Tuning an antibody Fv against a Lacticaseibacillus KTSC domain-containing protein

The starting design was an antibody Fv that sat across helices, strands and loops of its target, a KTSC domain-containing protein from Lacticaseibacillus. Nothing here was measured: the structures and the binding outcomes are all predictions.

Target: MLTMIEQQTRNDVQISIDDSTFITVVPSAVYNLEVWEYVDGSRPHRMGRMDYKFNRDSFAGFIYRLFPGVDFVKIHDLQKQINPFFDFEV

Starting design: VH: EVQLVQSGAEVKKPGSSVKVSCKASGGSIRSFGVSWVRQAPGQGLEWMGGIVVKYGTINYAQKFQGRVTITADESTSTAYMELSSLRSEDTAVYYCARTGPFSPLFLISWGQGTLVTVSS VL: NFMLTQPHSVSESPGKTVTISCTRSSGSIGDVPVYWYQQRPGSAPTTVIYRNKYRLSGVPDRFSGSIDSSSNSASLTISGLKTEDEADYYCQSYDVSLRELVFGGGTKLTVL

This is the structural model for those sequences.
Amino acid sequence: MLTMIEQQTRNDVQISIDDSTFITVVPSAVYNLEVWEYVDGSRPHRMGRMDYKFNRDSFAGFIYRLFPGVDFVKIHDLQKQINPFFDFEV
Amino acid sequence: EVQLVQSGAEVKKPGSSVKVSCKASGGSIRSFGVSWVRQAPGQGLEWMGGIVVKYGTINYAQKFQGRVTITADESTSTAYMELSSLRSEDTAVYYCARTGPFSPLFLISWGQGTLVTVSS
Amino acid sequence: NFMLTQPHSVSESPGKTVTISCTRSSGSIGDVPVYWYQQRPGSAPTTVIYRNKYRLSGVPDRFSGSIDSSSNSASLTISGLKTEDEADYYCQSYDVSLRELVFGGGTKLTVL
Repeated sequence: MLTMIEQQTRNDVQISIDDSTFITVVPSAVYNLEVWEYVDGSRPHRMGRMDYKFNRDSFAGFIYRLFPGVDFVKIHDLQKQINPFFDFEV
Repeated sequence: EVQLVQSGAEVKKPGSSVKVSCKASGGSIRSFGVSWVRQAPGQGLEWMGGIVVKYGTINYAQKFQGRVTITADESTSTAYMELSSLRSEDTAVYYCARTGPFSPLFLISWGQGTLVTVSS
Repeated sequence: NFMLTQPHSVSESPGKTVTISCTRSSGSIGDVPVYWYQQRPGSAPTTVIYRNKYRLSGVPDRFSGSIDSSSNSASLTISGLKTEDEADYYCQSYDVSLRELVFGGGTKLTVL
């Protein structure tokens, strides 16, 4: 529901990961990756943030703390979706 | 909004198998996870297992390991739960429920339930 | 491997407040979020509280959830009780080591 509207009104990139949770990526920001959750479908709150650009090896631990028990294959797949927005060696 | 519609009630004999379907509308079954929960008459909720098609992950509760098989058909947007070697204590209402594709921590919305009666 | 223990039943008068407890037998209640489901008689369950305290859309604000580390428990509190709140309530958490959802035994709420 929010993807088209979000793309029209924001400068950041959003990646939906569950019904009510999403990642925002702003490569130029100090905290360039944030995880958000919708509450009541109308007001999101930030679950956490990190400097992904310089700390991407810590991503799995960061996500696991927010989503206990998530399979590593899912974290790896999510990381593949995030990496193209950062200027890493590809 | 994703809606889950389950197959109709079944009466089975001990030793047989039952396969319950759970059809999703309002979204692709690949976009979320499906869990199965049962409730015996007058009893509480009991998680059986779940599947996330997008990641190819399937998990079964230890209690049902070896007797339950959970599958999905993306082309019909339908998940299935098959319970084999049925016993009278398997008489219950069987629910499917939607989870997020990433985190399986809770059940977001529920199907209407399917009564399975096991009697001789 | 842990269990969630709920009182079998609770009752209270319309307009009053009730609290349903959910006690975790081992490990910390704060390690994995707790979720709450309502099941009216003859109906499928519905999700009312996620991540300890957040209401799903359409759930009245008189429903609230909390956790308490000292008693190792979660609580569902319903204020301003209405007869329509009469239902079974289940808490649920997740066992990371078994990769299983764990439900409490359920609590029957009677509104007198």

Numbering runs sequentially along each chain, not by an antibody scheme. Heavy Phe102 in CDR-H3 sat in a largely hydrophobic pocket formed by target Ile17, Ile63, Phe67, Val70, Lys74 and Leu78. Around it, heavy Arg98, light Arg51 and light Arg99 formed salt bridges with target Asp19, Glu37 and Asp71, respectively.

In round 1, light Y54P in CDR-L2 was predicted to be strongly deleterious. The tyrosine had rested against target Val39 and His45, and the variant could not be placed reliably. Proline removes the aromatic surface and constrains the backbone, and either could have mattered.

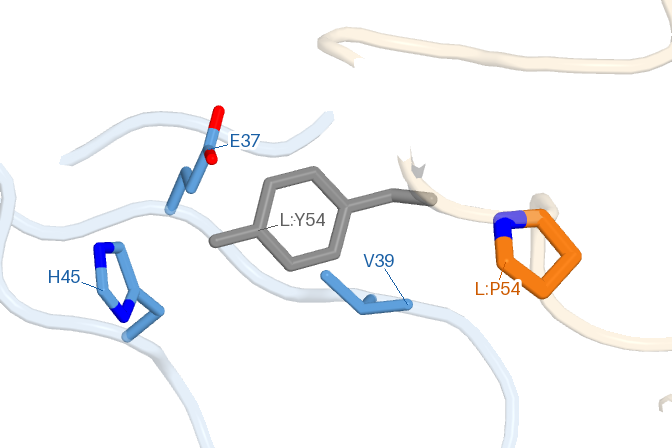
Light Y54P beside target Glu37, Val39 and His45, with the old side chain gray, the new one orange and the target residues blue. Each close-up shows one of several predicted models, with close polar atoms joined by dashes; only those that persist from model to model count as bonds in the text.

Round 2 tried heavy V52D in CDR-H2, and predicted affinity was higher. Valine had only grazed target Lys74, whereas aspartate formed a salt bridge with this helix residue. That pairing is the likeliest explanation, although contacts also shifted elsewhere. The variant became the parent sequence.

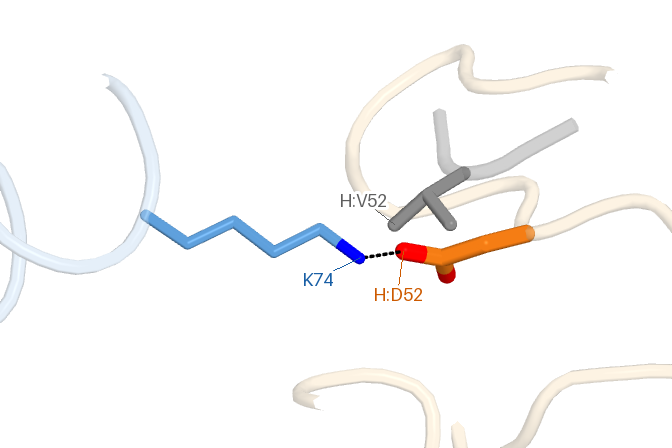
Heavy V52D next to target Lys74.

Light V32L in CDR-L1 underperformed in silico in round 3. Leucine still met target Pro68, but light Pro33 and Val96 lost their contacts with it, and light Arg51 lost a hydrogen bond to the backbone of target Leu66. The longer side chain may have displaced its neighbours from this loop.

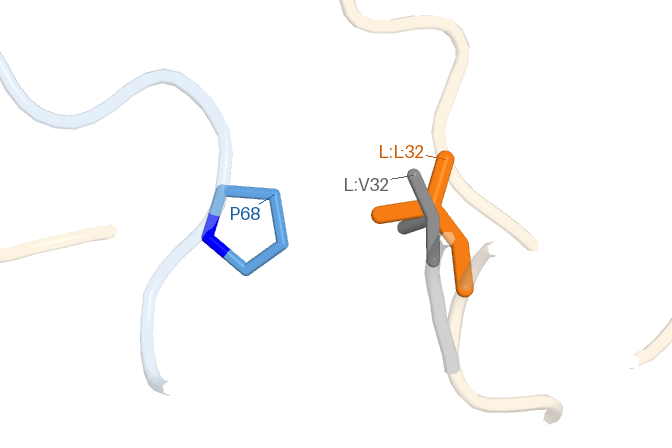
Light V32L next to target Pro68.

Round 4 combined heavy F32V/light V32D, and predicted affinity fell sharply. Heavy Phe32 in CDR-H1 had brushed target Asp19, while light Val32 had leaned on target Pro68. No dependable pose emerged. A carboxylate is a poor partner for a proline ring, but either substitution could have been responsible.

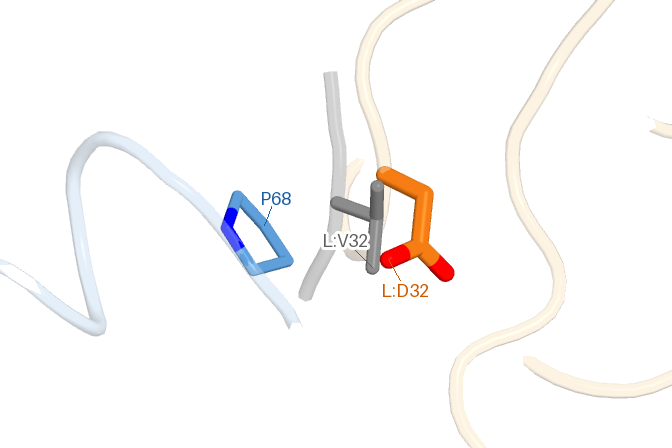
Light V32D with target Pro68.

With heavy F102I/I108V in round 5, both in CDR-H3, the modelled interface deteriorated. Heavy Ile102 reached target Ile17 and Lys74 but no longer Ile63, Phe67, Val70 or Leu78, and shortening heavy Ile108 cost its contact with target Val39. An underfilled pocket is a plausible cause, though the two changes were not separated.

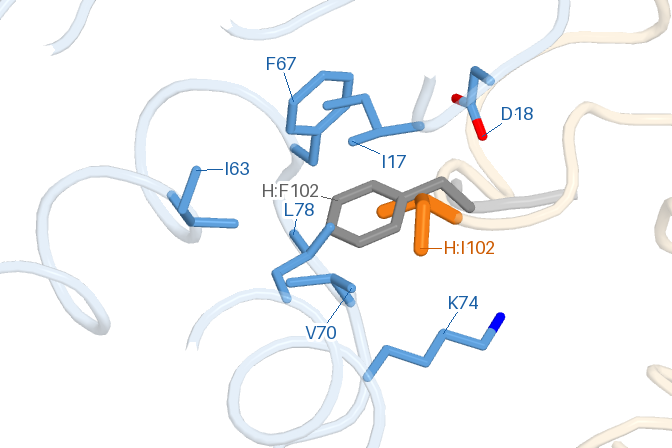
Heavy F102I among target Ile17, Ile63, Phe67, Val70, Lys74 and Leu78.

Heavy S31N/L105V was predicted to be neutral in round 6. In CDR-H1, position 31 traded a glancing contact with target Asp19 for one with Asp18. In CDR-H3, Leu105 had packed against target Phe67, while valine merely skimmed Pro68. Gains and losses elsewhere may have balanced out, and the parent sequence was kept.

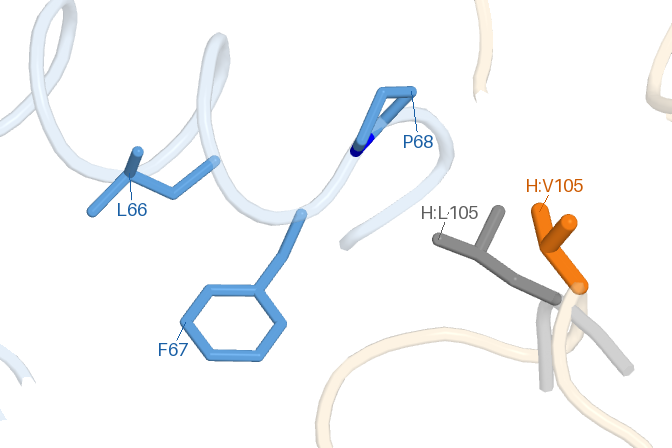
Heavy L105V near target Leu66, Phe67 and Pro68.

Round 7, light R51M/V96M, was far less likely to bind, by the model. Light Arg51 in CDR-L2 had paired with target Glu37, touched Met47 and hydrogen-bonded to the Leu66 backbone. Light Val96 in CDR-L3 had covered target Pro68 and Gly69. The variant had no trustworthy placement. Methionine cannot reproduce arginine's polar bonds, which makes R51M a reasonable but unproven suspect.

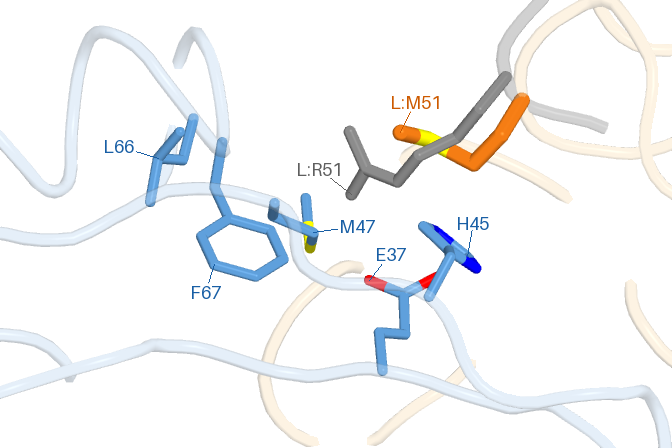
Light R51M near target Glu37, Met47 and Leu66.

Predicted affinity was lower for light Y54F/V96Y in round 8. Light Phe54 kept the contact with target His45, while light Tyr96 kept target Pro68 but lost Gly69. The bulkier ring may have fitted that loop less well, though such small contact changes do not really explain the result.

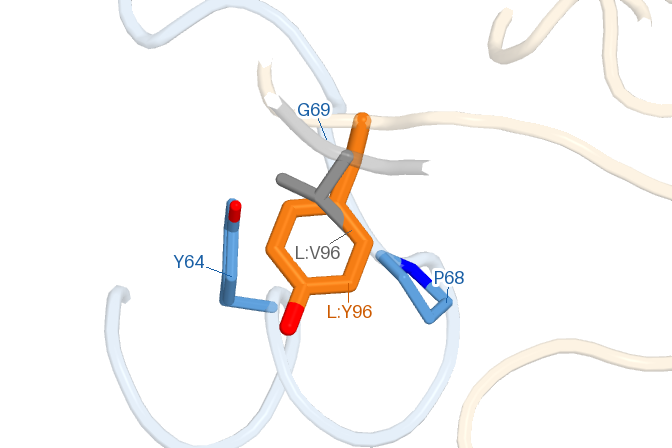
Light V96Y near target Tyr64, Pro68 and Gly69.

In round 9, heavy Y55M/S103M underperformed badly in silico. Heavy Tyr55 in CDR-H2 had lain against target Lys74, and heavy Ser103 in CDR-H3 against target Phe67. Loss of the ring or crowding beside the pocket could be to blame, but the modelled complex was too uncertain to say.

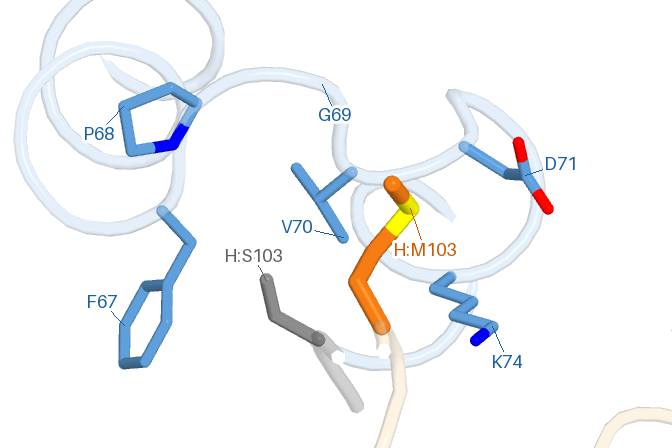
Heavy S103M, laid onto the earlier design's pose, near target Phe67, Pro68, Val70 and Lys74.

Round 10 introduced heavy P101I/S103D in CDR-H3, and the modelled interface improved. Heavy Ile101 retained proline's contacts, adding a hydrogen bond from its backbone to target Asp18 and packing against Lys74. Unlike proline, isoleucine has a backbone NH to donate. Heavy Asp103 still touched target Phe67, although it lay near the like charge of Glu37. Elsewhere, heavy Ser31 and Phe32 engaged target Asp19, heavy Tyr55 hydrogen-bonded to target Asp77, and some other contacts dropped away. Neither substitution can take sole credit, and both entered the parent sequence.

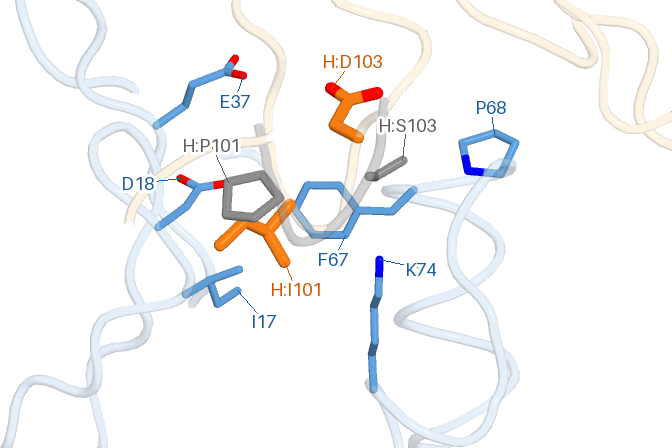
Heavy P101I/S103D with target Asp18, Glu37, Phe67 and Lys74.

Heavy I101H, in round 11, was predicted to be deleterious. Histidine kept the backbone hydrogen bonds to target Asp18 and Lys74 but stopped packing against Lys74, and heavy Tyr55 lost its bond to target Asp77. This suggests that the side chain mattered as well as the backbone, with isoleucine better suited to lysine's aliphatic stem.

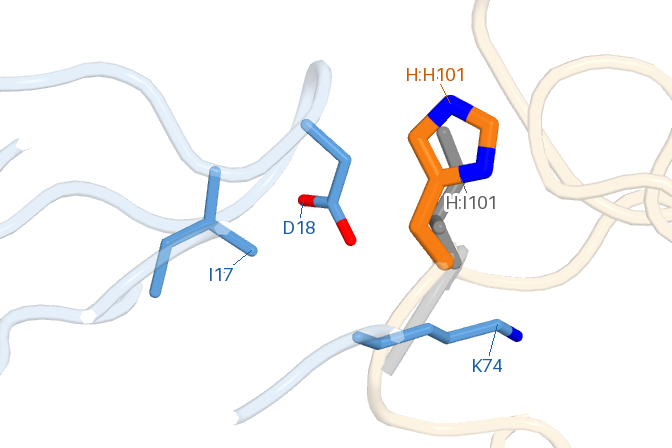
Heavy I101H beside target Ile17, Asp18 and Lys74.

For heavy I108K/light S57H in round 12, predicted affinity was much lower. Heavy Ile108 had sat at the fringe of target Ser20, Val39 and Asp40, and the backbone of light Ser57 in CDR-L2 had hydrogen-bonded to target Ser42. The model found no convincing arrangement. The new side chains may have been hard to accommodate, despite the acidic residue near the lysine.

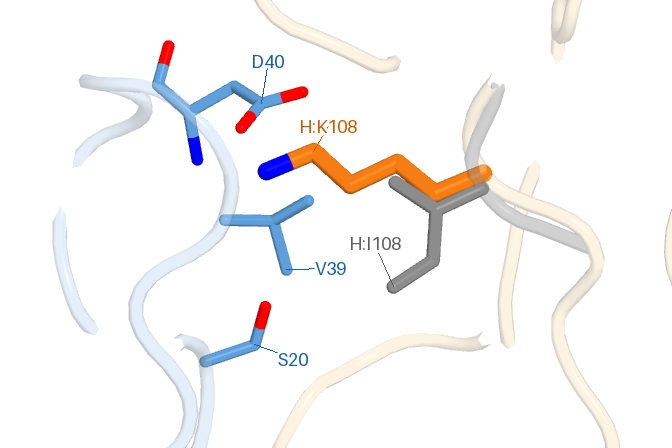
Heavy I108K, laid onto the earlier design's pose, near target Ser20, Val39 and Asp40.

Round 13 brought heavy I29L/light Y50F, which outperformed the parent sequence in silico and replaced it. Heavy position 29 in CDR-H1 made no lasting target contact before or after. Light Phe50, a framework residue, covered target Glu37, Val39 and His45 just as tyrosine had. The hydroxyl appeared dispensable, but the contacts do not explain the gain.

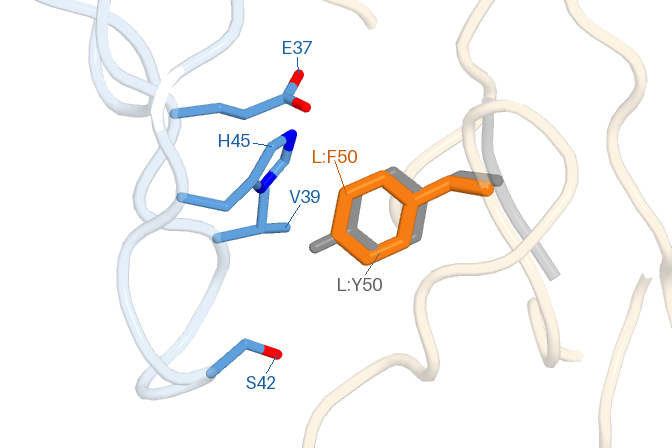
Light Y50F against target Glu37, Val39, Ser42 and His45.

The modelled interface deteriorated severely with heavy Y55W/light S57F in round 14. Tryptophan still lay against target Lys74 and Asp77 but lost tyrosine's hydrogen bond to Asp77. Light Phe57 touched target Gly41 and Ser42 without the former backbone hydrogen bond to Ser42. Extra bulk seemingly did not make up for those bonds, even with light Arg99 gaining a salt bridge to target Asp71.

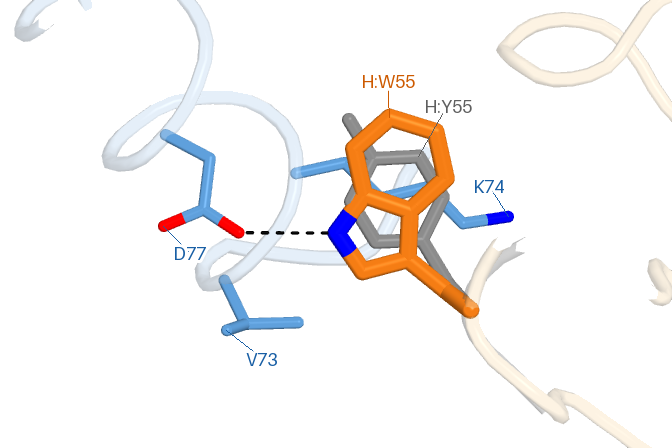
Heavy Y55W beside target Val73, Lys74 and Asp77.

In round 15, heavy F102Y left the design much less likely to bind, by the model. Phenylalanine had filled the target's hydrophobic pocket, and with tyrosine no reliable complex was obtained. The added hydroxyl probably clashed or was buried without a partner.

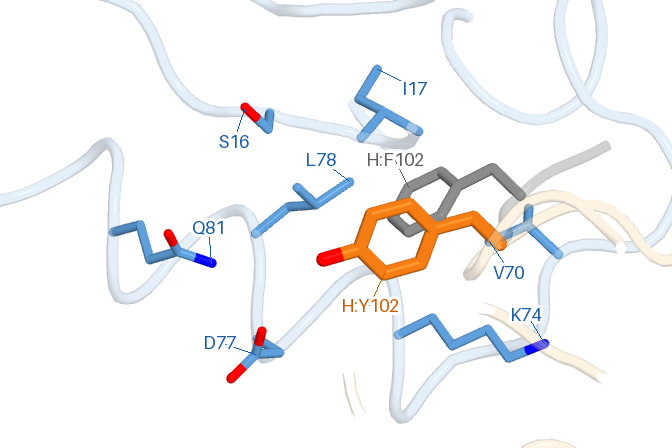
Heavy F102Y among target Ile17, Val70, Lys74 and Leu78.

The best design overall came from round 13. It carried heavy I29L/V52D/P101I/S103D and light Y50F, had a confidently modelled interface, and far outperformed the start in silico.

Final design: VH: EVQLVQSGAEVKKPGSSVKVSCKASGGSLRSFGVSWVRQAPGQGLEWMGGIDVKYGTINYAQKFQGRVTITADESTSTAYMELSSLRSEDTAVYYCARTGIFDPLFLISWGQGTLVTVSS VL: NFMLTQPHSVSESPGKTVTISCTRSSGSIGDVPVYWYQQRPGSAPTTVIFRNKYRLSGVPDRFSGSIDSSSNSASLTISGLKTEDEADYYCQSYDVSLRELVFGGGTKLTVL

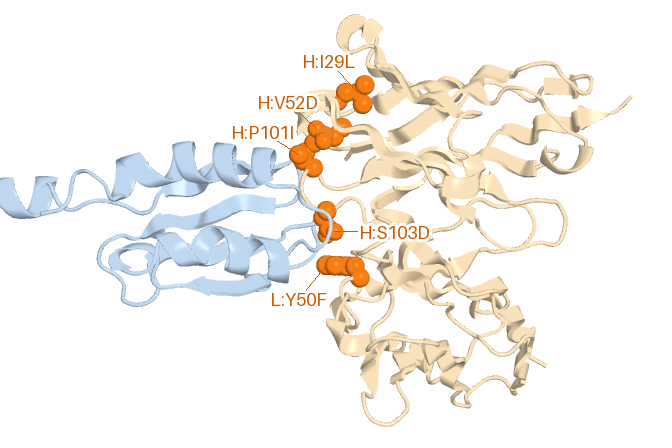
The whole final complex, with the target pale blue, the binder pale orange and the side chains that differ from the start as orange spheres.

For this target, the predictions favor phenylalanine at heavy 102 to fill the pocket between the target's Ile17 strand and its helices. Around target Lys74, they favor aspartate at heavy 52 for the salt bridge, isoleucine at heavy 101 for packing, and tyrosine at heavy 55, which also bonds to target Asp77. The best model met the target's acidic residues with heavy Arg98 (Asp19 and Asp40) and light Arg51 (Glu37), set aromatic rings at light 50 and 54 against target His45, and kept serine at light 57 beside target Ser42.

The predictions argue directly against tyrosine at heavy 102, histidine at heavy 101, proline at light 54 and leucine at light 32. More tentatively, since these came from paired substitutions, they discourage shrinking heavy Phe102, replacing light Arg51 or heavy Tyr55, and adding bulk or charge to the light-chain residues facing target Pro68 or bulk beside target Ser42.